Scientist: A histidine sits among the arginines of this site, with a phenylalanine close by. It belongs to our target, an HTH merR-type domain-containing protein from Lactobacillales.

The target sequence is: MMTVKEVSEKLEMSPHTVRFYCDSNLIPNIKRDKNNIRQFDEEAVAWLFVVKYLRDCGMSIEAIKEYIDLCLVGNSTIPKRLDIVKQQREVIEQQLNKMKICAEYLDDKLNLYQQAIDSNLDVEVTTFNQWEKVLTQQKHK

The starting minibinder, our first parent, is: GKKTKLELVDELEAYLAKVSAELEKRAEELGIADSEEKAKADDDINDEVIAGVDPFDPLKYMAAMAEASEKLIVAYAEIKAKREAEKGQ

Predicted starting complex, target first:
Amino acid sequence: MMTVKEVSEKLEMSPHTVRFYCDSNLIPNIKRDKNNIRQFDEEAVAWLFVVKYLRDCGMSIEAIKEYIDLCLVGNSTIPKRLDIVKQQREVIEQQLNKMKICAEYLDDKLNLYQQAIDSNLDVEVTTFNQWEKVLTQQKHK
Amino acid sequence: GKKTKLELVDELEAYLAKVSAELEKRAEELGIADSEEKAKADDDINDEVIAGVDPFDPLKYMAAMAEASEKLIVAYAEIKAKREAEKGQ
Repeated sequence: MMTVKEVSEKLEMSPHTVRFYCDSNLIPNIKRDKNNIRQFDEEAVAWLFVVKYLRDCGMSIEAIKEYIDLCLVGNSTIPKRLDIVKQQREVIEQQLNKMKICAEYLDDKLNLYQQAIDSNLDVEVTTFNQWEKVLTQQKHK
Repeated sequence: GKKTKLELVDELEAYLAKVSAELEKRAEELGIADSEEKAKADDDINDEVIAGVDPFDPLKYMAAMAEASEKLIVAYAEIKAKREAEKGQ
């Protein structure tokens, strides 16, 4: 059994974020000792991991509650749970693709500036078309 | 200005992390951070102040947490004072 303090250190979450997830009814069967101190068994810690990772994946608290409630119903809800996860995976894939395009654009900028430094080129280029000319000259062999 | 509910939940989580850090720092300064009395106060005051607050309403939850944090600062001072009085017996 772990306290809020121990779980928050284990999961690298603030203690009051842990309490917020409990207050949101995301963690089934939270126990308390005789002093009213919250106690987390292994299953409760596993649910907190699920909540943490679904939040990191961009799911709203309300969507996570729906997902967990479906889990608690049993195997009959697996198709709906699959659909929820597929939808969120698609959202993450779109974000990943956008970030990948941004990274590729910055790689082109890095290559352009590095070529200018290595070749002692005058880089008073202020427009995209002038940078295209620099790139075309480097490819022209 | 108006924010989306998703933006407000992210803001709530950042606020909870900040308040938690301030409360833990205060408890460490008072020498009670690892005490059972602090752990009890944390859960008791959370239950008292958060009872009836909709956790899916980020603004109301933030306001309740601000109230709870004020009560916790007082409770921590009382825990230290009680421990000091018991040492003097």

Colleague: Every structure and binding outcome we discuss is computed, and none is measured.

Scientist: Binder Asp42, in helix 2, lies against target Arg19 and forms a salt bridge with it. Is predicted binding tighter or looser after Asp42 to Pro?

Colleague: Much looser, and the model cannot place the binder reliably. Proline removes the charge and a backbone hydrogen-bond donor, so both the bridge and the helix probably suffer.

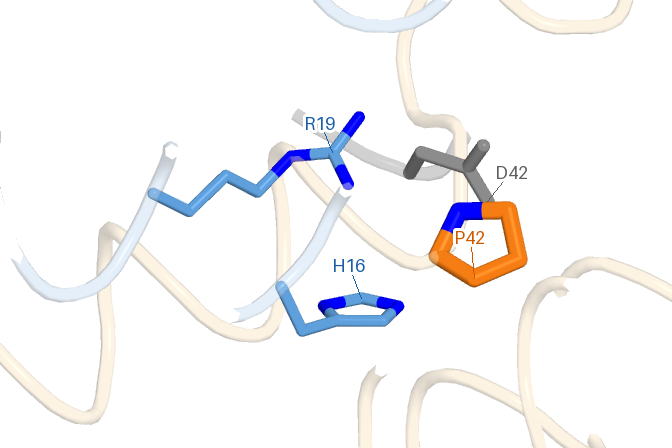
Asp42 to Pro, overlaid on the parent's pose near target His16 and Arg19, with the old side chain gray, the new one orange and target residues blue. Dashes in these pictures mark polar contacts in a single prediction; the text goes by what most predictions agree on, which may be fewer bonds.

Scientist: Further along, Asp47 bridges to target Arg32 and hydrogen-bonds to target Asn36. Does the Asp47 to Glu variant bind more tightly than the parent in the model?

Colleague: No, less tightly, and its placement is uncertain. The charge is unchanged, so the extra methylene may carry the carboxylate past its partners.

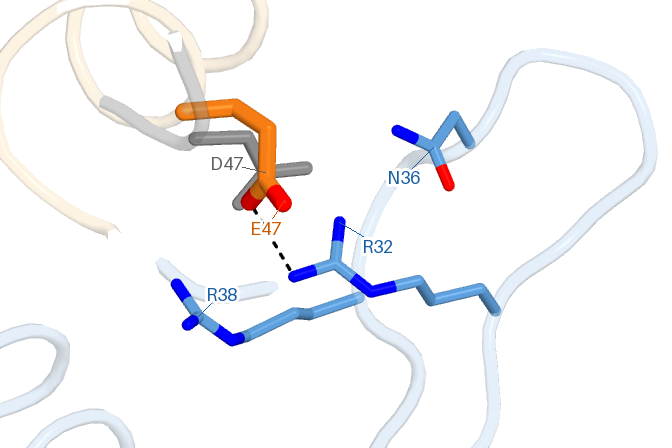
Asp47 to Glu, with target Arg32, Asn36 and Arg38.

Scientist: Asp44, on the same helix, also hydrogen-bonds to target Asn36. If Asp44 to Arg were the only difference, would predicted binding stay the same?

Colleague: Yes, about the same. The arginine finds no lasting partner, and binder Lys40 trades its hydrogen bond to target Asn35 for packing, while Asp42 and Asp43 lose some packing. The original bond appears dispensable, and we keep the parent.

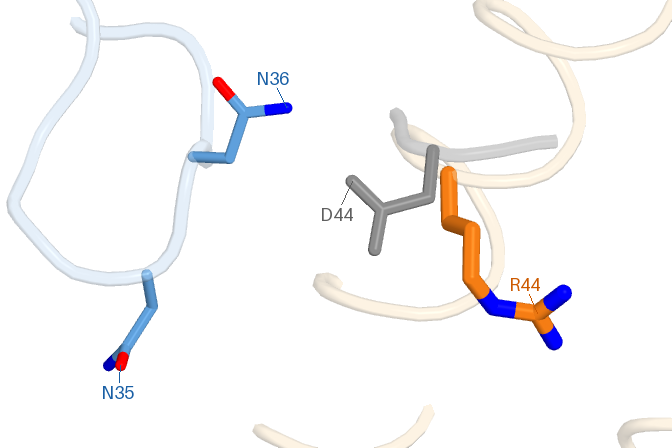
Asp44 to Arg, with target Asn35 and Asn36.

Scientist: Asp34, in a binder loop, pairs with the target's Lys5. Any predicted benefit from Asp34 to Tyr?

Colleague: None. It's a large liability, leaving no trustworthy binding mode. A neutral ring cannot replace the salt bridge, and it may disturb the loop too.

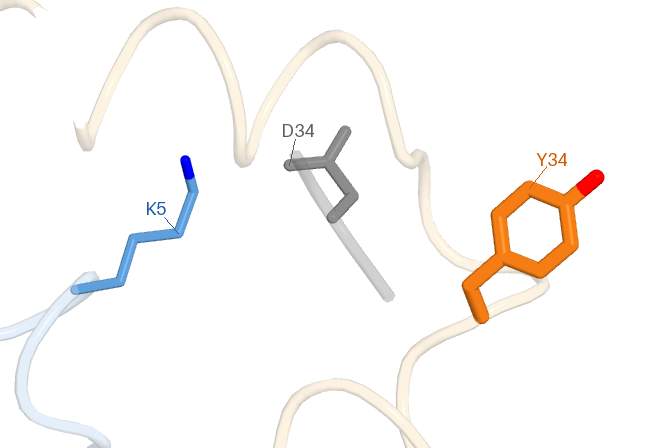
Asp34 to Tyr, overlaid on the parent's pose beside target Lys5.

Scientist: Glu24, in helix 1, only grazes target Lys5 and Pro15. Tighter or looser in the model after Glu24 to Leu?

Colleague: Far looser, with the docking in doubt. Such faint contacts don't explain that, though a negative charge near the lysine may matter.

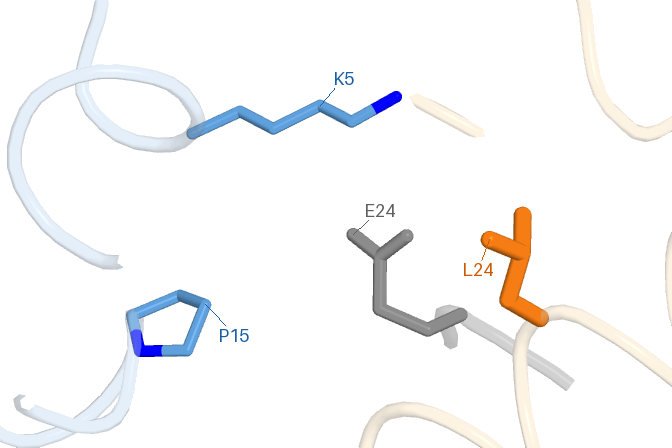
Glu24 to Leu, with target Lys5 and Pro15.

Scientist: Leu16, also in helix 1, nestles against target His16 and Phe20. Is the Leu16 to Tyr variant predicted to bind more tightly than the parent?

Colleague: No, much less tightly, and no dependable arrangement emerges. Leucine supplies a compact nonpolar surface against those rings, where tyrosine is probably too bulky.

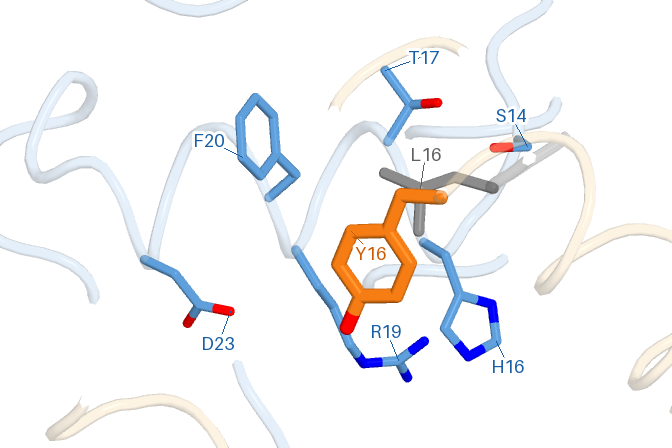
Leu16 to Tyr, with target residues including His16 and Phe20.

Scientist: Asp43, in helix 2, bridges to target Arg19 and Arg38, rests against the latter and hydrogen-bonds to its backbone. With Asp43 to Val alone, would predicted binding hold steady?

Colleague: No, it would fall sharply, and the complex becomes uncertain. Valine's side chain offers neither charge nor hydrogen bonds, so it likely undoes that whole network.

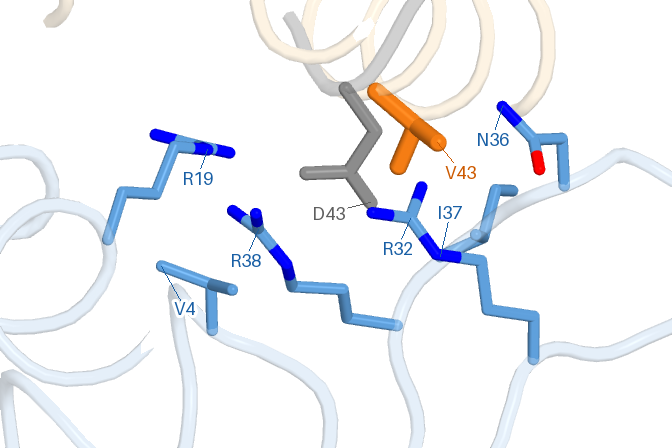
Asp43 to Val, overlaid on the parent's pose among target residues including Arg19 and Arg38.

Scientist: Back to Asp47 and its links to target Arg32 and Asn36. Any predicted benefit from Asp47 to Ser?

Colleague: None. It's a liability, again without a reliable pose. Serine is short and neutral, whereas glutamate is charged but longer. Together they suggest that both charge and reach matter here.

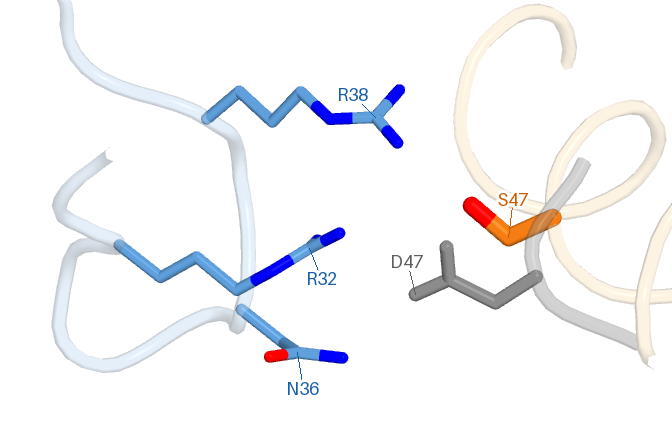
Asp47 to Ser, with target Arg32, Asn36 and Arg38.

Scientist: Next door, binder Asn46 leans on target Arg19 and hydrogen-bonds to target Asp23. Is predicted binding tighter or looser after Asn46 to Asp?

Colleague: Tighter. Asp46 keeps the Arg19 packing and adds a salt bridge to target Arg38. That apparently outweighs losing the hydrogen bond and sitting near the like charge of Asp23. This variant becomes the parent.

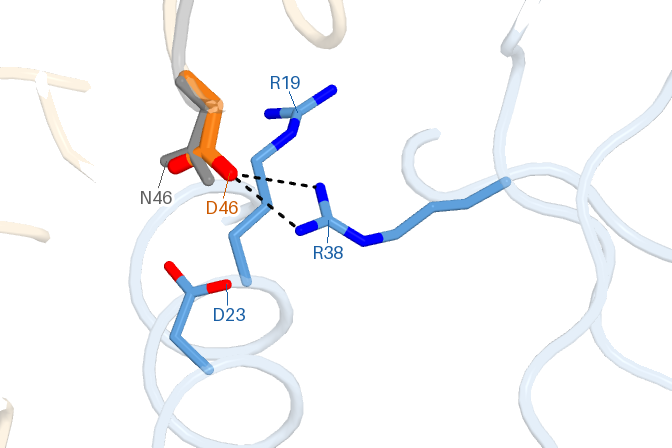
Asn46 to Asp, with target Arg19, Asp23 and Arg38.

Scientist: Leu23, in helix 1, touches target His16. Does the Leu23 to Phe variant bind more tightly than this new parent in the model?

Colleague: No, about as tightly. The phenylalanine makes no persistent contact, but binder Val19 now meets His16, which may compensate. The parent stays.

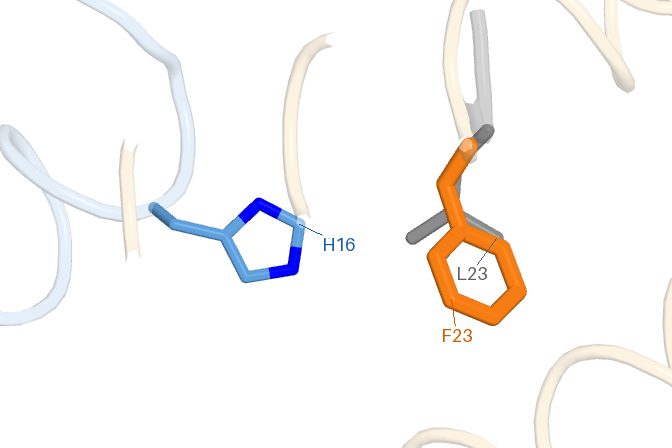
Leu23 to Phe, with target His16.

Scientist: Return to Leu16, against target His16 and Phe20. If Leu16 to Phe were the only difference, would predicted binding remain the same?

Colleague: No, it would drop steeply, with no convincing docking. Phenylalanine lacks tyrosine's hydroxyl and still fares badly, which points to the ring's size or shape.

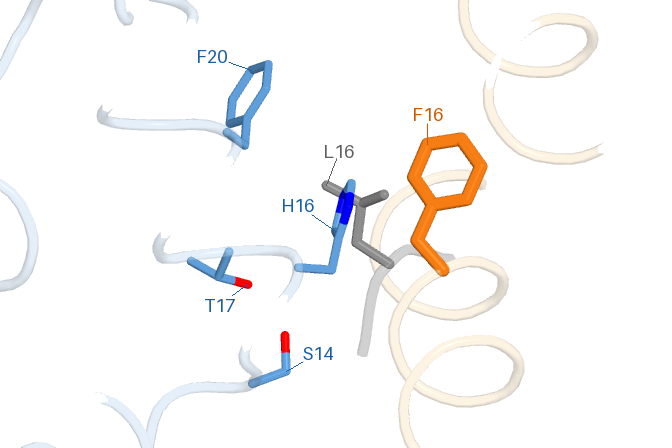
Leu16 to Phe, with target Ser14, His16, Thr17 and Phe20.

Scientist: One helical turn earlier, Leu12 sits against target Phe20. Any predicted benefit from Leu12 to Tyr?

Colleague: None. It's a liability. Tyrosine holds no steady contact. Binder Lys5 loses its bridge to target Glu62, and binder Pro55 leaves target Asp23, although binder Leu6 reaches Glu62. The ring seems to unsettle the fit without replacing leucine's packing.

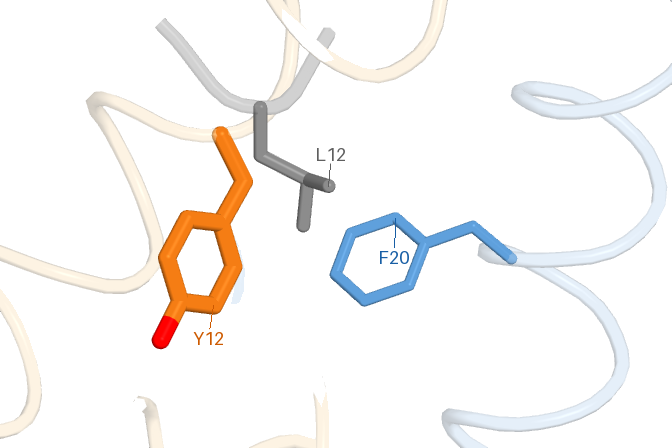
Leu12 to Tyr, with target Phe20.

Scientist: Our Asp46 rests on target Arg19 and bridges to Arg38, near Asp23. Tighter or looser in the model after Asp46 to Tyr?

Colleague: Much looser. Tyrosine touches target Arg19 and His16 and hydrogen-bonds to the histidine, as binder Ser20 now does to its backbone. But the Arg38 bridge disappears, and binder Glu36 loses contact with target Ile37. Charge seems worth more here than added contact.

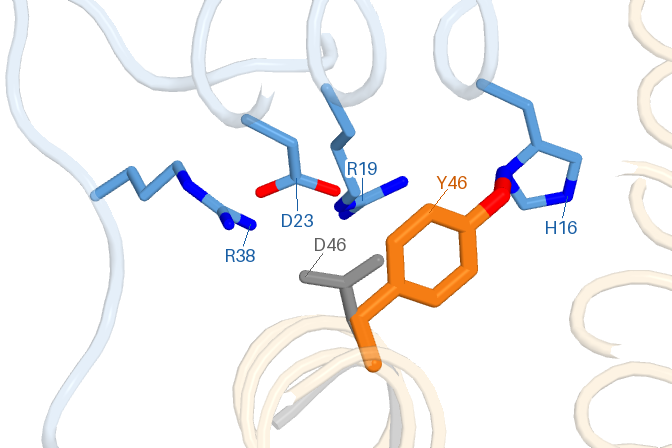
Asp46 to Tyr, with target His16, Arg19, Asp23 and Arg38.

Scientist: Consider Asp42 again, with its packing and salt bridge to target Arg19. Is the Asp42 to Ile variant predicted to bind more tightly than the parent?

Colleague: No, far less tightly, and its position is unresolved. Isoleucine fits a helix better than proline does, so the missing charge looks like the shared problem.

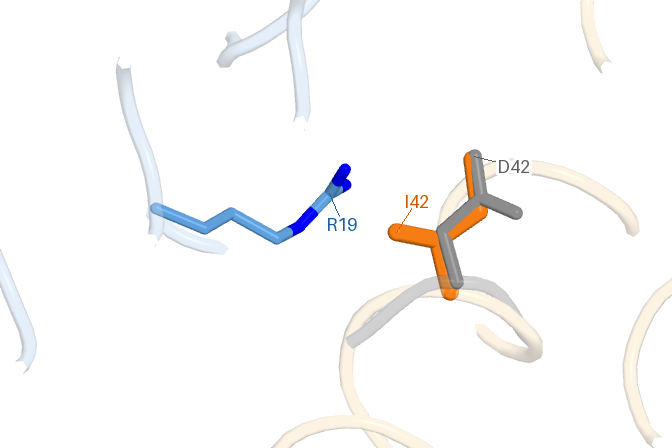
Asp42 to Ile, overlaid on the parent's pose beside target Arg19.

Scientist: If that same partner of Arg19 changed only by Asp42 to Tyr, would predicted binding remain the same?

Colleague: No, it would decrease greatly, again with no credible pose. Aromatic rings can stack against arginine, but all three neutral replacements fare badly, suggesting that Arg19 needs the carboxylate.

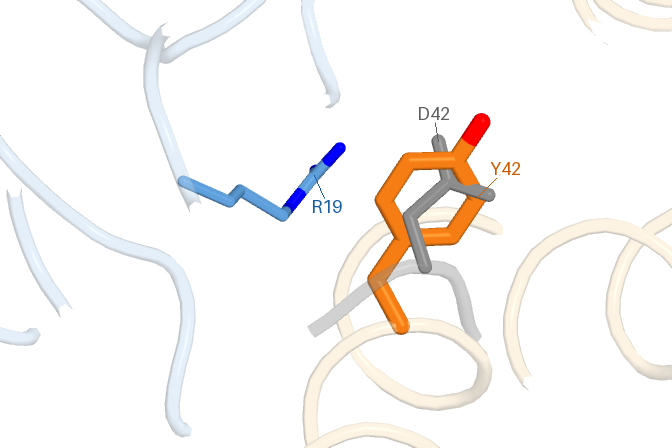
Asp42 to Tyr, overlaid on the parent's pose beside target Arg19.

Scientist: Leu6, early in helix 1, contacts Ser60 in a target loop. Any binding benefit from Leu6 to Ala?

Colleague: Yes, a predicted benefit. Alanine has no steady contact itself, but binder Ser20 regains a hydrogen bond to the backbone of target His16, which the starting design has and the parent lacks. Less bulk may let the helix settle, though the contacts don't establish that. The new parent carries Ala6 and Asp46.

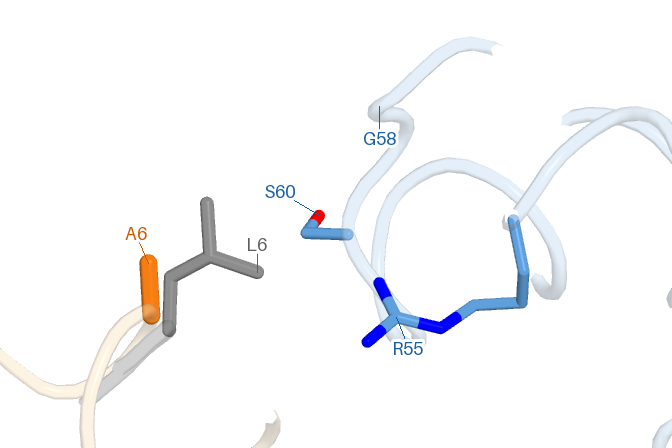
Leu6 to Ala, with target Arg55, Gly58 and Ser60.

Scientist: Glu36, in helix 2, hydrogen-bonds to target Asn35 and lies near the like charge of target Asp33. Is predicted binding tighter or looser after Glu36 to Leu?

Colleague: Far looser, and the binder has no reliable placement. Any relief from repulsion is apparently outweighed by putting a nonpolar side chain in polar surroundings.

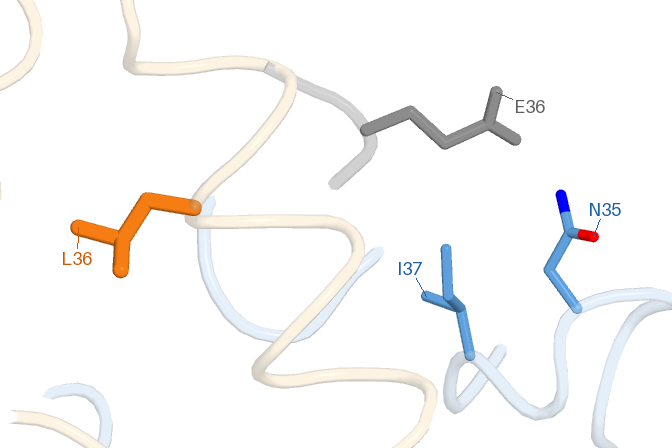
Glu36 to Leu, overlaid on the parent's pose near target Asn35 and Ile37.

Scientist: Val9, in helix 1, just brushes target Arg55 and Ile61. Does the Val9 to Asp variant bind more tightly than the parent in the model?

Colleague: Yes, more tightly. Asp9 lies against Ile61 and hydrogen-bonds to its backbone, while its own backbone bonds to Arg55. Binder Ala6 now meets target Ser60, and binder Glu13 adds packing against target Thr17 and Phe20. A short polar side chain seems to anchor the helix where valine cannot, so we keep it.

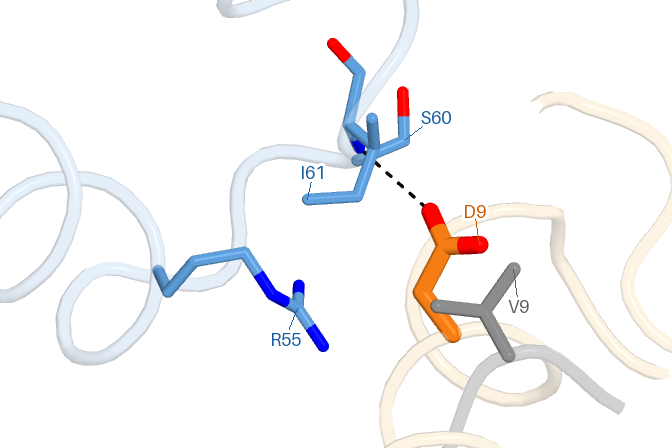
Val9 to Asp, with target Arg55, Ser60 and Ile61.

Scientist: Which design comes out best overall?

Colleague: That one, combining Asn46 to Asp, Leu6 to Ala and Val9 to Asp. Its interface is modelled confidently, and its predicted binding is far better than the starting design's.

Its sequence is: GKKTKAELDDELEAYLAKVSAELEKRAEELGIADSEEKAKADDDIDDEVIAGVDPFDPLKYMAAMAEASEKLIVAYAEIKAKREAEKGQ

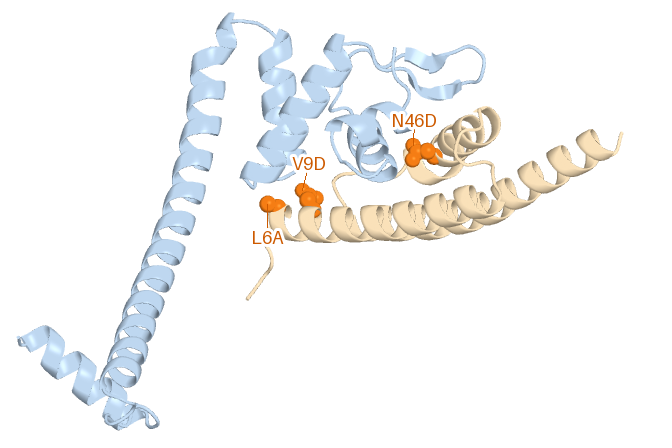
The whole final complex, with the target pale blue, the binder pale orange and side chains that differ from the start as orange spheres.

Scientist: So what does this target want from a binder?

Colleague: Above all, the predictions favor well-placed acids. Aspartates at binder positions 42, 43, 46 and 47 meet target Arg19, Arg38 and Arg32, and binder Asp34 meets target Lys5. Binder Glu24 and Glu36 are worth keeping too, for less certain reasons, while positions 23 and 44 each tolerate the one change tried.

Along helix 1, they favor leucines at 12 and 16 against target Phe20, with Leu16 also touching target His16, a small residue at 6, and aspartate at 9 to bond with the backbone of target Ile61. Other contacts go untested, including binder Asp10 and Glu13 with target Arg55, and binder Phe56 and Tyr61 against the target's helices.

The changes to avoid, by these predictions, are neutralizing the acids that form salt bridges, lengthening Asp47, and putting aromatic rings in place of Leu12 or Leu16.